The nanobody covers a surface of the bacterial translation initiation factor IF-3 (from Pseudomonadota) made up of several strands, an adjoining helix and nearby loops. All structures and binding changes described here are computational predictions, not measurements.

Target sequence: MEEFAIAIRRGRGRPQQPEAPKDRINKAITGTPEVRLIDAEGEQAGVVSIQDALAQAADAGLDLVEITAKANPPVCKIMDYGKYLYQQQKKQHEAKKKQKQVQLKEVKFRPGTEEGDYQVKLRNLVKFLEKGDRVKVTIWFRGREITHKELGLKVLERVRDDIQEFGTVEQMPKMEGRQMQMMVAPIKKK

Starting nanobody: EVQLVESGGGLVQPGGSLRLSCTTSTSLSSILQVGWYRQAPGKQRELVASIFDGDPTFYADSMKGRFTISRDNARNTVFLEMNNLTTEDTAVYYCNARVAASDDSSQDYWGQGTQVTVSS

Structure prediction before any mutation:
């Protein structure tokens, strides 16, 4: 804990993002006797030996590229590595041009939310939707409130009706643990 | 940096269905690979399904035919439809995105997970 706090205080120039591992291709794919192979046509060829995967890539005049190292076995695809590199650069360039952080907001209600509190929270929910944010609308059940799930559902159904001009329900109300959740996305501005 | 938010988990009876959603903070078209993993209590995290570069879908053998991964680029959302669920599918499900970091490297980002519980 203390080491973590000290690292934070030394400044904001310590991001660890440049530690991304290099892509592995062809013979650089080591440490696994087998891979899940996606062939040049995009079809799953199943689990094959690394030797067979390399041979298939060579026969096609292409490369074997590891695309999911964290899978067991790793997933590899036969493709033109040069084309892959070009596509990665293009995607990074397009991502910078279109960089838009999708924000997910949360608005919490109680099963017995009073009308005044309801209106305040509804106003905040509408404001988030007007800003283009997605909103998770939750009912938190505390103690014996869990025996009155129907009250929570009624609140969420009311919210759905009240926001229909501003947003669309992407996920209908569902229980997740001790919470009832509904997801709402904004309606696009004309 | 990419943020991923999962939703749609919950309690379901055996034979039931669920649809998980993963909303990304950046355009799906700029993400090299998106996928779903799961981790049951006491087990290692395992791949469930993935989409590489928007074209190939990939499924673990035990999920083939029951689970379907899909994406909605307009909404920056990846879905996992799970059908005919059994108690063995009980796990925390994680969304993963692989994004290019440099010409020859990529970075994984993970969501916080959503709990799926299948019990009678």
């Amino acid at each position: 804990m203390e080491e973590f706090a000290i690292a934070i205080r030394r400044g904001r120039g310590r991001p660890q993002q440049p530690e991304a591992p290099k892509d592995r291709i062809n013979k650089a794919i080591t440490g696994t006797p087998e891979v899940r192979l996606i062939d040049a046509e995009g079809e799953q060829a199943g689990v094959v030996s690394i030797q067979d995967a390399l041979a298939q890539a060579a026969d096609a005049g292409l490369d074997l590229v590891e695309i999911t190292a964290k899978a067991n076995p790793p997933v590899c695809k036969i493709m033109d590595y040069g084309k892959y590199l070009y596509q990665q650069q293009k995607k990074q360039h397009e991502a910078k041009k279109k960089q838009k952080q999708v924000q997910l907001k949360e608005v919490k209600f109680r099963p017995g939310t009073e009308e005044g509190d309801y209106q305040v929270k509804l106003r905040n929910l509408v404001k988030f939707l007007e800003k283009g944010d997605r909103v998770k609308v939750t009912i938190w059940f505390r103690g014996r409130e869990i025996t009155h799930k129907e009250l929570g559902l009624k609140v969420l159904e009311r919210v759905r009706d009240d926001i229909q001009e501003f947003g669309t329900v992407e996920q209908m109300p569902k229980m997740e643990g001790r919470q009832m959740q509904m997801m709402v996305a904004p309606i696009k501005k004309k | 940096e990419v943020q991923l938010v999962e939703s749609g988990g919950g309690l379901v009876q055996p034979g039931g269905s669920l649809r998980l959603s993963c909303t990304t903070s950046t355009s799906l078209s700029s993400i090299l690979q998106v996928g779903w993993y799961r981790q049951a209590p006491g087990k290692q995290r395992e791949l469930v399904a993935s989409i590489f570069d928007g074209d190939p879908t990939f499924y673990a053998d035990s999920m083939k035919g029951r689970f379907t991964i899909s994406r909605d680029n307009a909404r920056n959302t990846v879905f996992l439809e799970m059908n005919n669920l059994t108690t063995e599918d009980t796990a925390v499900y994680y969304c993963n995105a692989r994004v290019a970091a440099s010409d020859d490297s990529s970075q994984d980002y993970w969501g916080q997970g959503t709990q799926v519980t299948v019990s009678s």

Residues are numbered sequentially along each chain, not by an antibody scheme. Every change is to the nanobody and is compared with the current lead, initially the starting design.

## Candidate 1: position 30

S30D, in CDR1, is predicted to be harmful. The serine rests against A95 of the target, whereas the aspartate variant yields no reliable pose. A charge may suit this small nonpolar contact poorly.

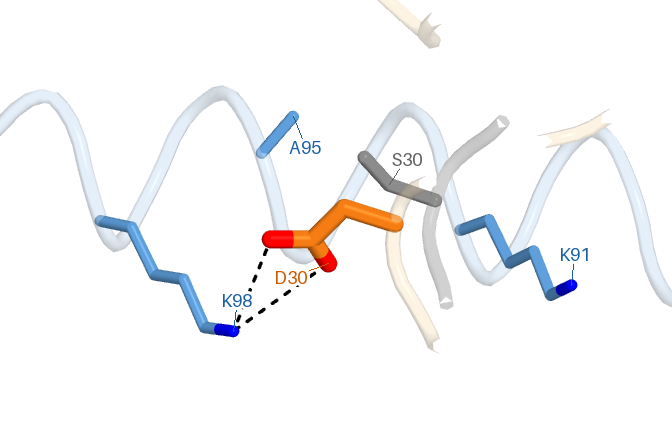
S30D near target K91, A95 and K98, with the old side chain gray, the new one orange and target residues blue. Dashes in these pictures mark polar contacts in a single prediction; the text goes by what most predictions agree on, which may be fewer bonds.

## Candidate 2: positions 33, 58 and 101

Q33F/F58L/A101D ranks about level with the current lead. The binder shifts, losing Q33's hydrogen bond to target T68 and F58's packing against target R36 and V75. New hydrogen bonds, from framework Y37 to target T68 and from the D101 backbone to target Q92, may compensate. The changes are not kept.

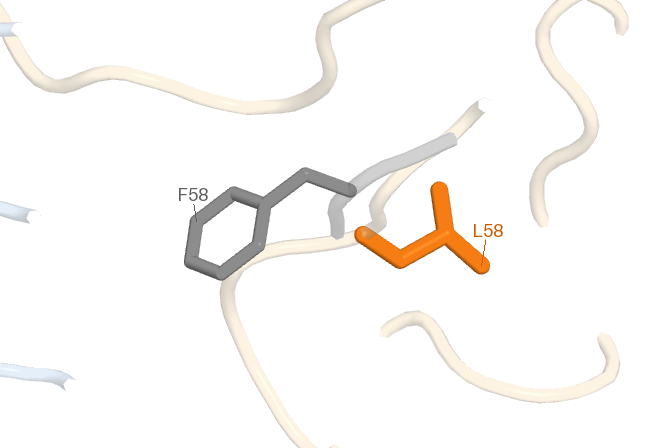
F58L, with the old binder overlaid on the new pose and no target residue near enough to draw.

## Candidate 3: position 32

L32R, in CDR1, brings a large predicted gain. The leucine lies against target Q88, while the longer, positive arginine forms a salt bridge with target D23. The pose adjusts, bringing binder D53 against Y84 and Q88 on the target helix. The new charge pair probably drives the gain, and this candidate becomes the current lead.

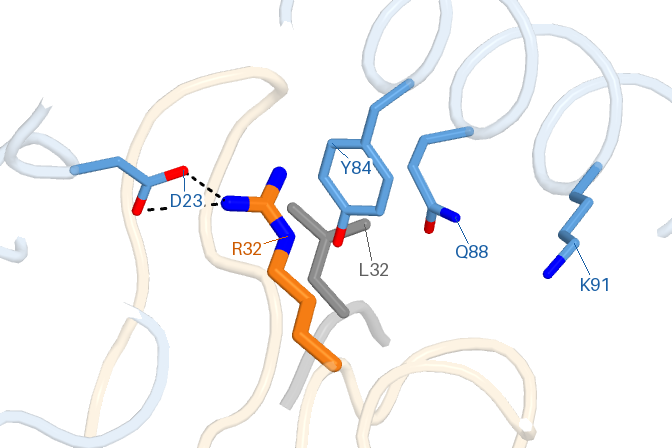
L32R with target D23, Y84, Q88 and K91.

## Candidate 4: positions 32, 59 and 105

R32Y/Y59E/S105V ranks far worse. Previously, R32 pairs with target D23, the Y59 backbone bonds to target Q44, and S105 touches target A20. The variant has no dependable pose. Losing the salt bridge is a plausible cause, but the three effects cannot be separated.

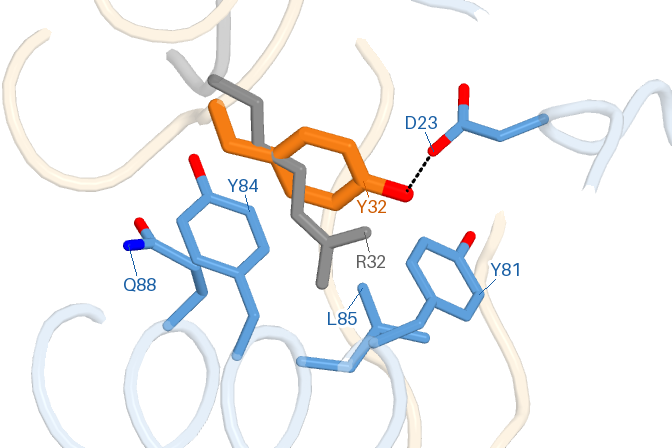
R32Y with target D23, Y81, Y84, L85 and Q88.

## Candidate 5: positions 29, 56 and 105

S29D/P56V/S105R is expected to help. In CDR3, where serine contacts only target A20, R105 stretches along the target loop from E19 to K22, forming a salt bridge with E19 and a hydrogen bond to the A20 backbone, despite K22's nearby positive charge. In CDR2, V56 packs against target I38 and K77, which proline only grazes. Position 29 stays peripheral. This candidate alone cannot apportion the credit, and all three changes enter the current lead.

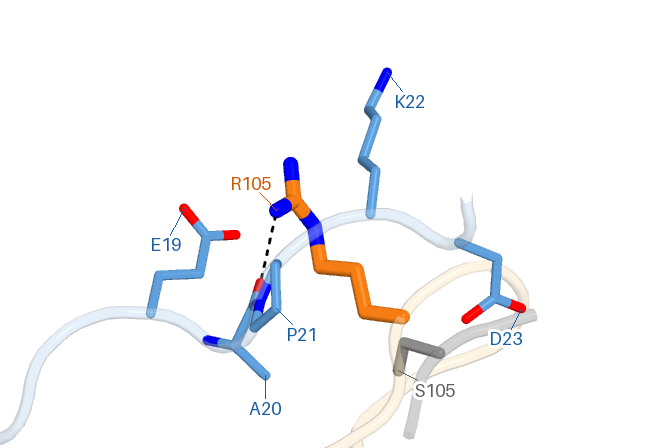
S105R beside target residues E19 to D23, with the old binder overlaid on the new pose.

## Candidate 6: position 107

The predicted effect of Q107N, in CDR3, is strongly negative. The glutamine only brushes target A20, and the shorter asparagine makes no lasting contact. The binder shifts, separating F52 from target K77 and F58 from target I67, but the local contacts do not explain so large a loss.

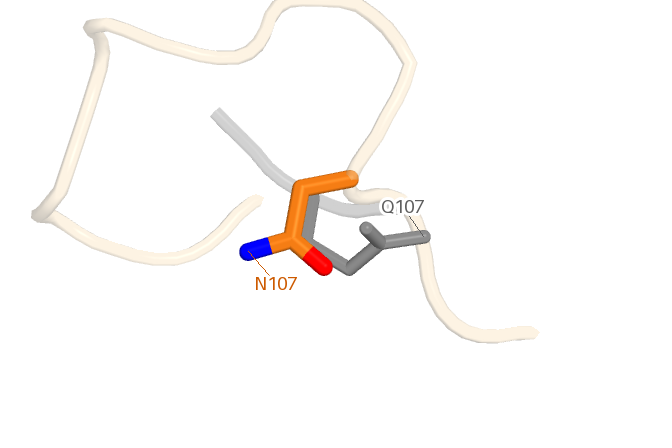
Q107N, with the old binder overlaid on the new pose and no target residue within drawing range.

## Candidate 7: positions 52, 105 and 106

F52Y/R105H/S106R is expected to hurt badly, and no credible pose emerges. It alters F52's packing against target I67, K77, M79 and Y84, R105's pairing with target E19, and S106's hydrogen bonding to target P21 and D23. Any of these could be responsible.

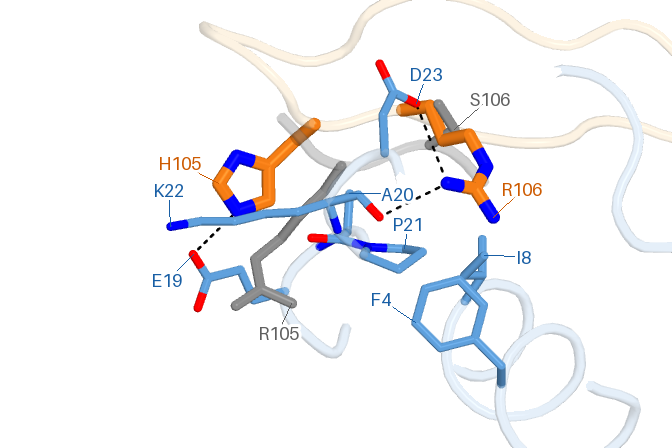
R105H/S106R near target residues E19 to D23, F4 and I8.

## Candidate 8: position 58

F58L, in CDR2, is predicted to be harmless. Leucine retains the phenylalanine's contacts with target I38, Q44 and V75, and trades I67 and T68 for R36. A smaller hydrophobic group apparently suffices, but the current lead keeps F58.

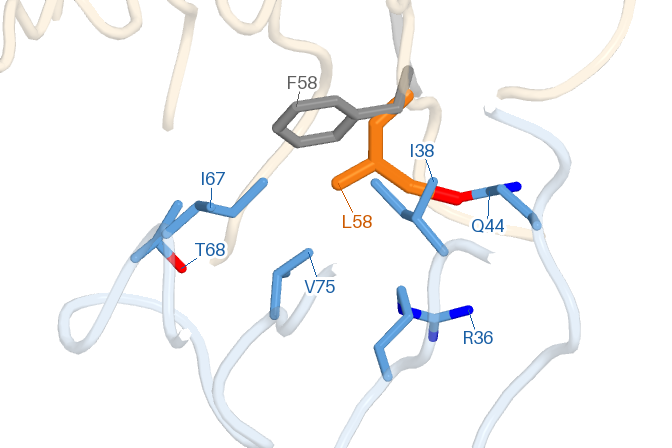
F58L with target R36, I38, Q44, I67, T68 and V75.

## Candidate 9: position 52

F52V, in CDR2, ranks worse. The ring spans target I67, K77, M79 and Y84, whereas valine reaches only I67. Neighbouring binder D53 gains a salt bridge with target K77 but loses its bonds to Q88 and K91. Valine seems too small for this largely hydrophobic patch.

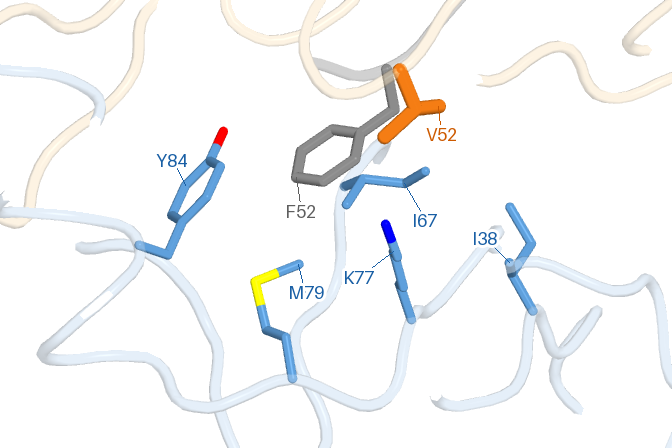
F52V with target I38, I67, K77, M79 and Y84.

## Candidate 10: positions 52, 53 and 58

F52W/D53E/F58W has no clear predicted effect and is not adopted. In a shifted pose, W52 keeps the phenylalanine's packing partners, and E53 retains the bonds to target Q88 and K91 while adding one to Y84. W58 keeps target V75 and reaches A71 but leaves I38, Q44, I67 and T68. Gains and losses may cancel.

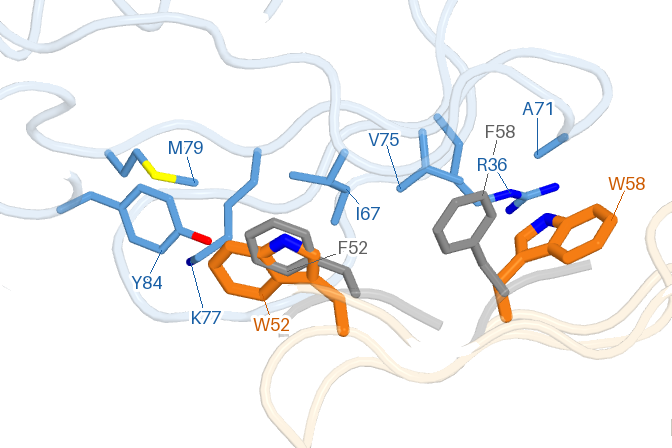
F52W/F58W near target R36, I67, A71, V75, K77, M79 and Y84.

## Candidate 11: position 98

R98M, in CDR3, gives a predicted gain. The arginine packs against target T68, while methionine only skims I67 and K70. The benefit is probably indirect: binder D108 now pairs with target K70, Q33 bonds to target T68, and R32 to target Y84, although D103 and S106 lose hydrogen bonds. Removing a positive charge near target K70 may also help. M98 joins the current lead.

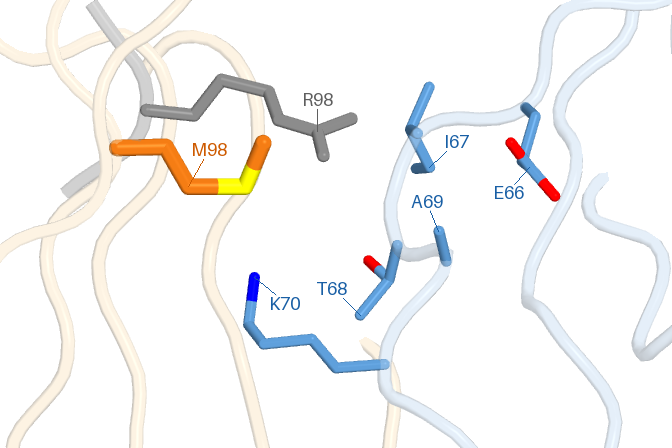
R98M beside target residues E66 to K70.

## Candidate 12: position 32

R32F is predicted to be very harmful. Phenylalanine packs against target Y84 but can neither hydrogen-bond to it nor pair with D23 as arginine does. Like the earlier leucine, it points to a need for charge rather than hydrophobic bulk.

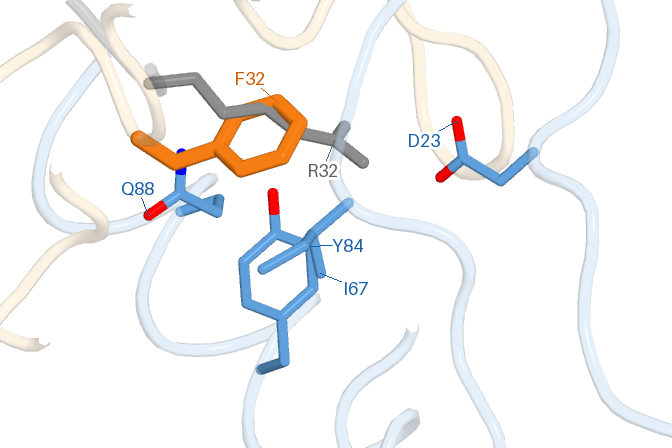
R32F with target D23, I67, Y84 and Q88.

## Candidate 13: position 105

Reverting with R105S is expected to hurt. Serine only grazes target K22, giving up the E19 salt bridge and the packing along the loop. Binder D104 also loses its backbone bond to target D23. This single change supports a contribution from R105 to candidate 5's gain.

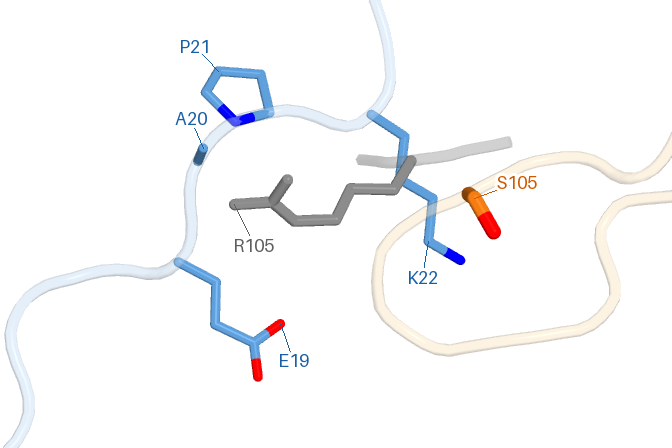
R105S beside target E19, A20, P21 and K22.

## Candidate 14: position 52

A large predicted loss follows F52L. Like valine, leucine keeps only target I67 among the ring's partners. The pose shifts, and binder V56 and F58 lose packing against target K77 and I38, respectively. Hydrophobicity without a broad ring appears insufficient here.

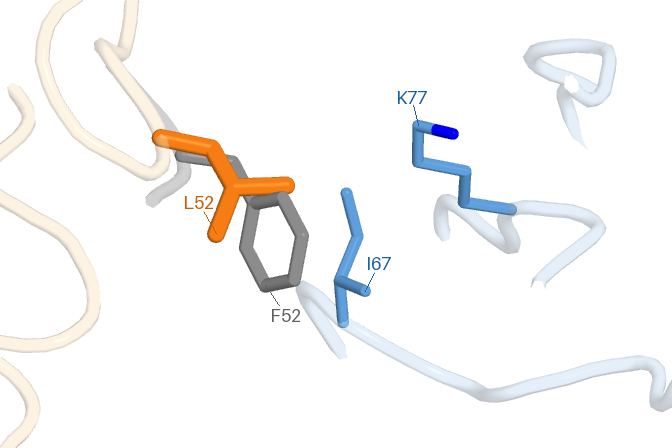
F52L near target I67 and K77, with the old binder overlaid on the new pose.

## Candidate 15: position 58

F58Y ranks worse. Tyrosine preserves the packing against target I38, Q44, I67 and V75 and adds a hydrogen bond to T68, while binder R32 loses its bond to target Y84. Burying a hydroxyl may cost more than the new bond returns, but the contacts leave the cause uncertain.

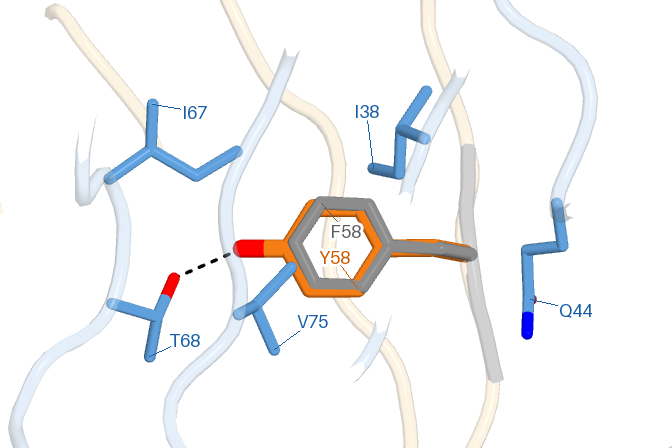
F58Y with target I38, Q44, I67, T68 and V75.

## Candidate 16: position 108

D108A, in CDR3, leaves the ranking essentially unchanged and is not kept. Alanine gives up the salt bridge with target K70, and binder W110 also loses contact with that lysine. The charge pair therefore seems dispensable, and is unlikely to explain the gain from R98M alone.

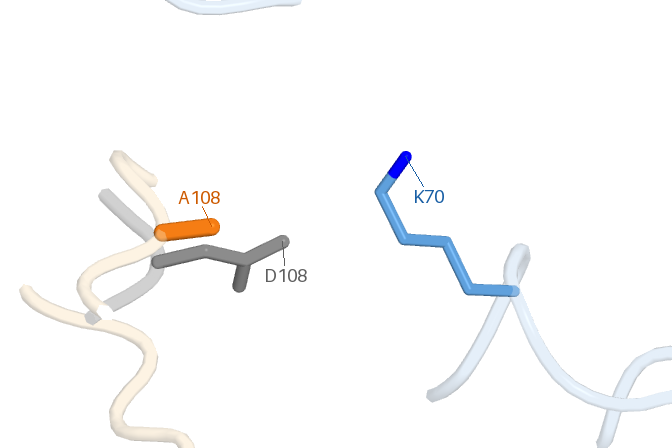
D108A with target K70.

## The final design

The best design overall is candidate 11, which carries S29D/L32R/P56V/R98M/S105R. It ranks far better than the starting nanobody, and its interface is predicted with confidence.

Final sequence: EVQLVESGGGLVQPGGSLRLSCTTSTSLDSIRQVGWYRQAPGKQRELVASIFDGDVTFYADSMKGRFTISRDNARNTVFLEMNNLTTEDTAVYYCNAMVAASDDRSQDYWGQGTQVTVSS

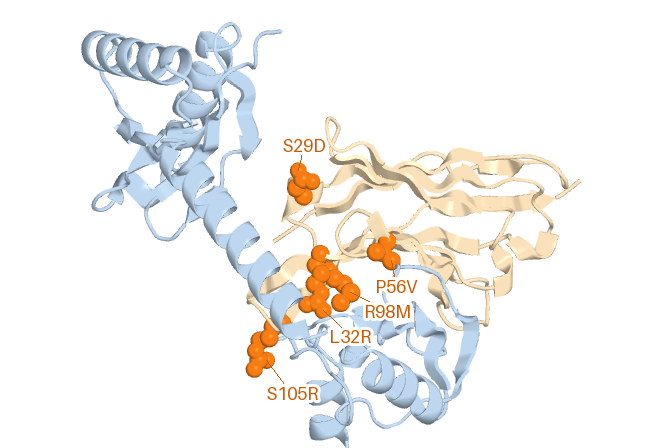
The final complex, with the target pale blue, the binder pale orange and side chains that differ from the start as orange spheres.

## What the predictions favor

The predictions favor two arginines reaching acidic residues in the target loop: binder R32 for D23 and R105 for E19. They also favor a broad aromatic ring at binder position 52, covering target I67, K77, M79 and Y84. Phenylalanine serves, and tryptophan is tolerated alongside other changes.

Against the target strands, binder position 58 accepts phenylalanine or leucine. V56 adds packing, though it is never tested alone. Methionine is preferred to arginine at binder position 98, while the acid at 108 appears optional.

The choices to avoid in the binder are leucine or phenylalanine at 32, valine or leucine at 52, tyrosine at 58, serine at 105 and aspartate at 30. Q107 is best retained, since shortening it brings a large predicted loss despite its minimal contact with the target.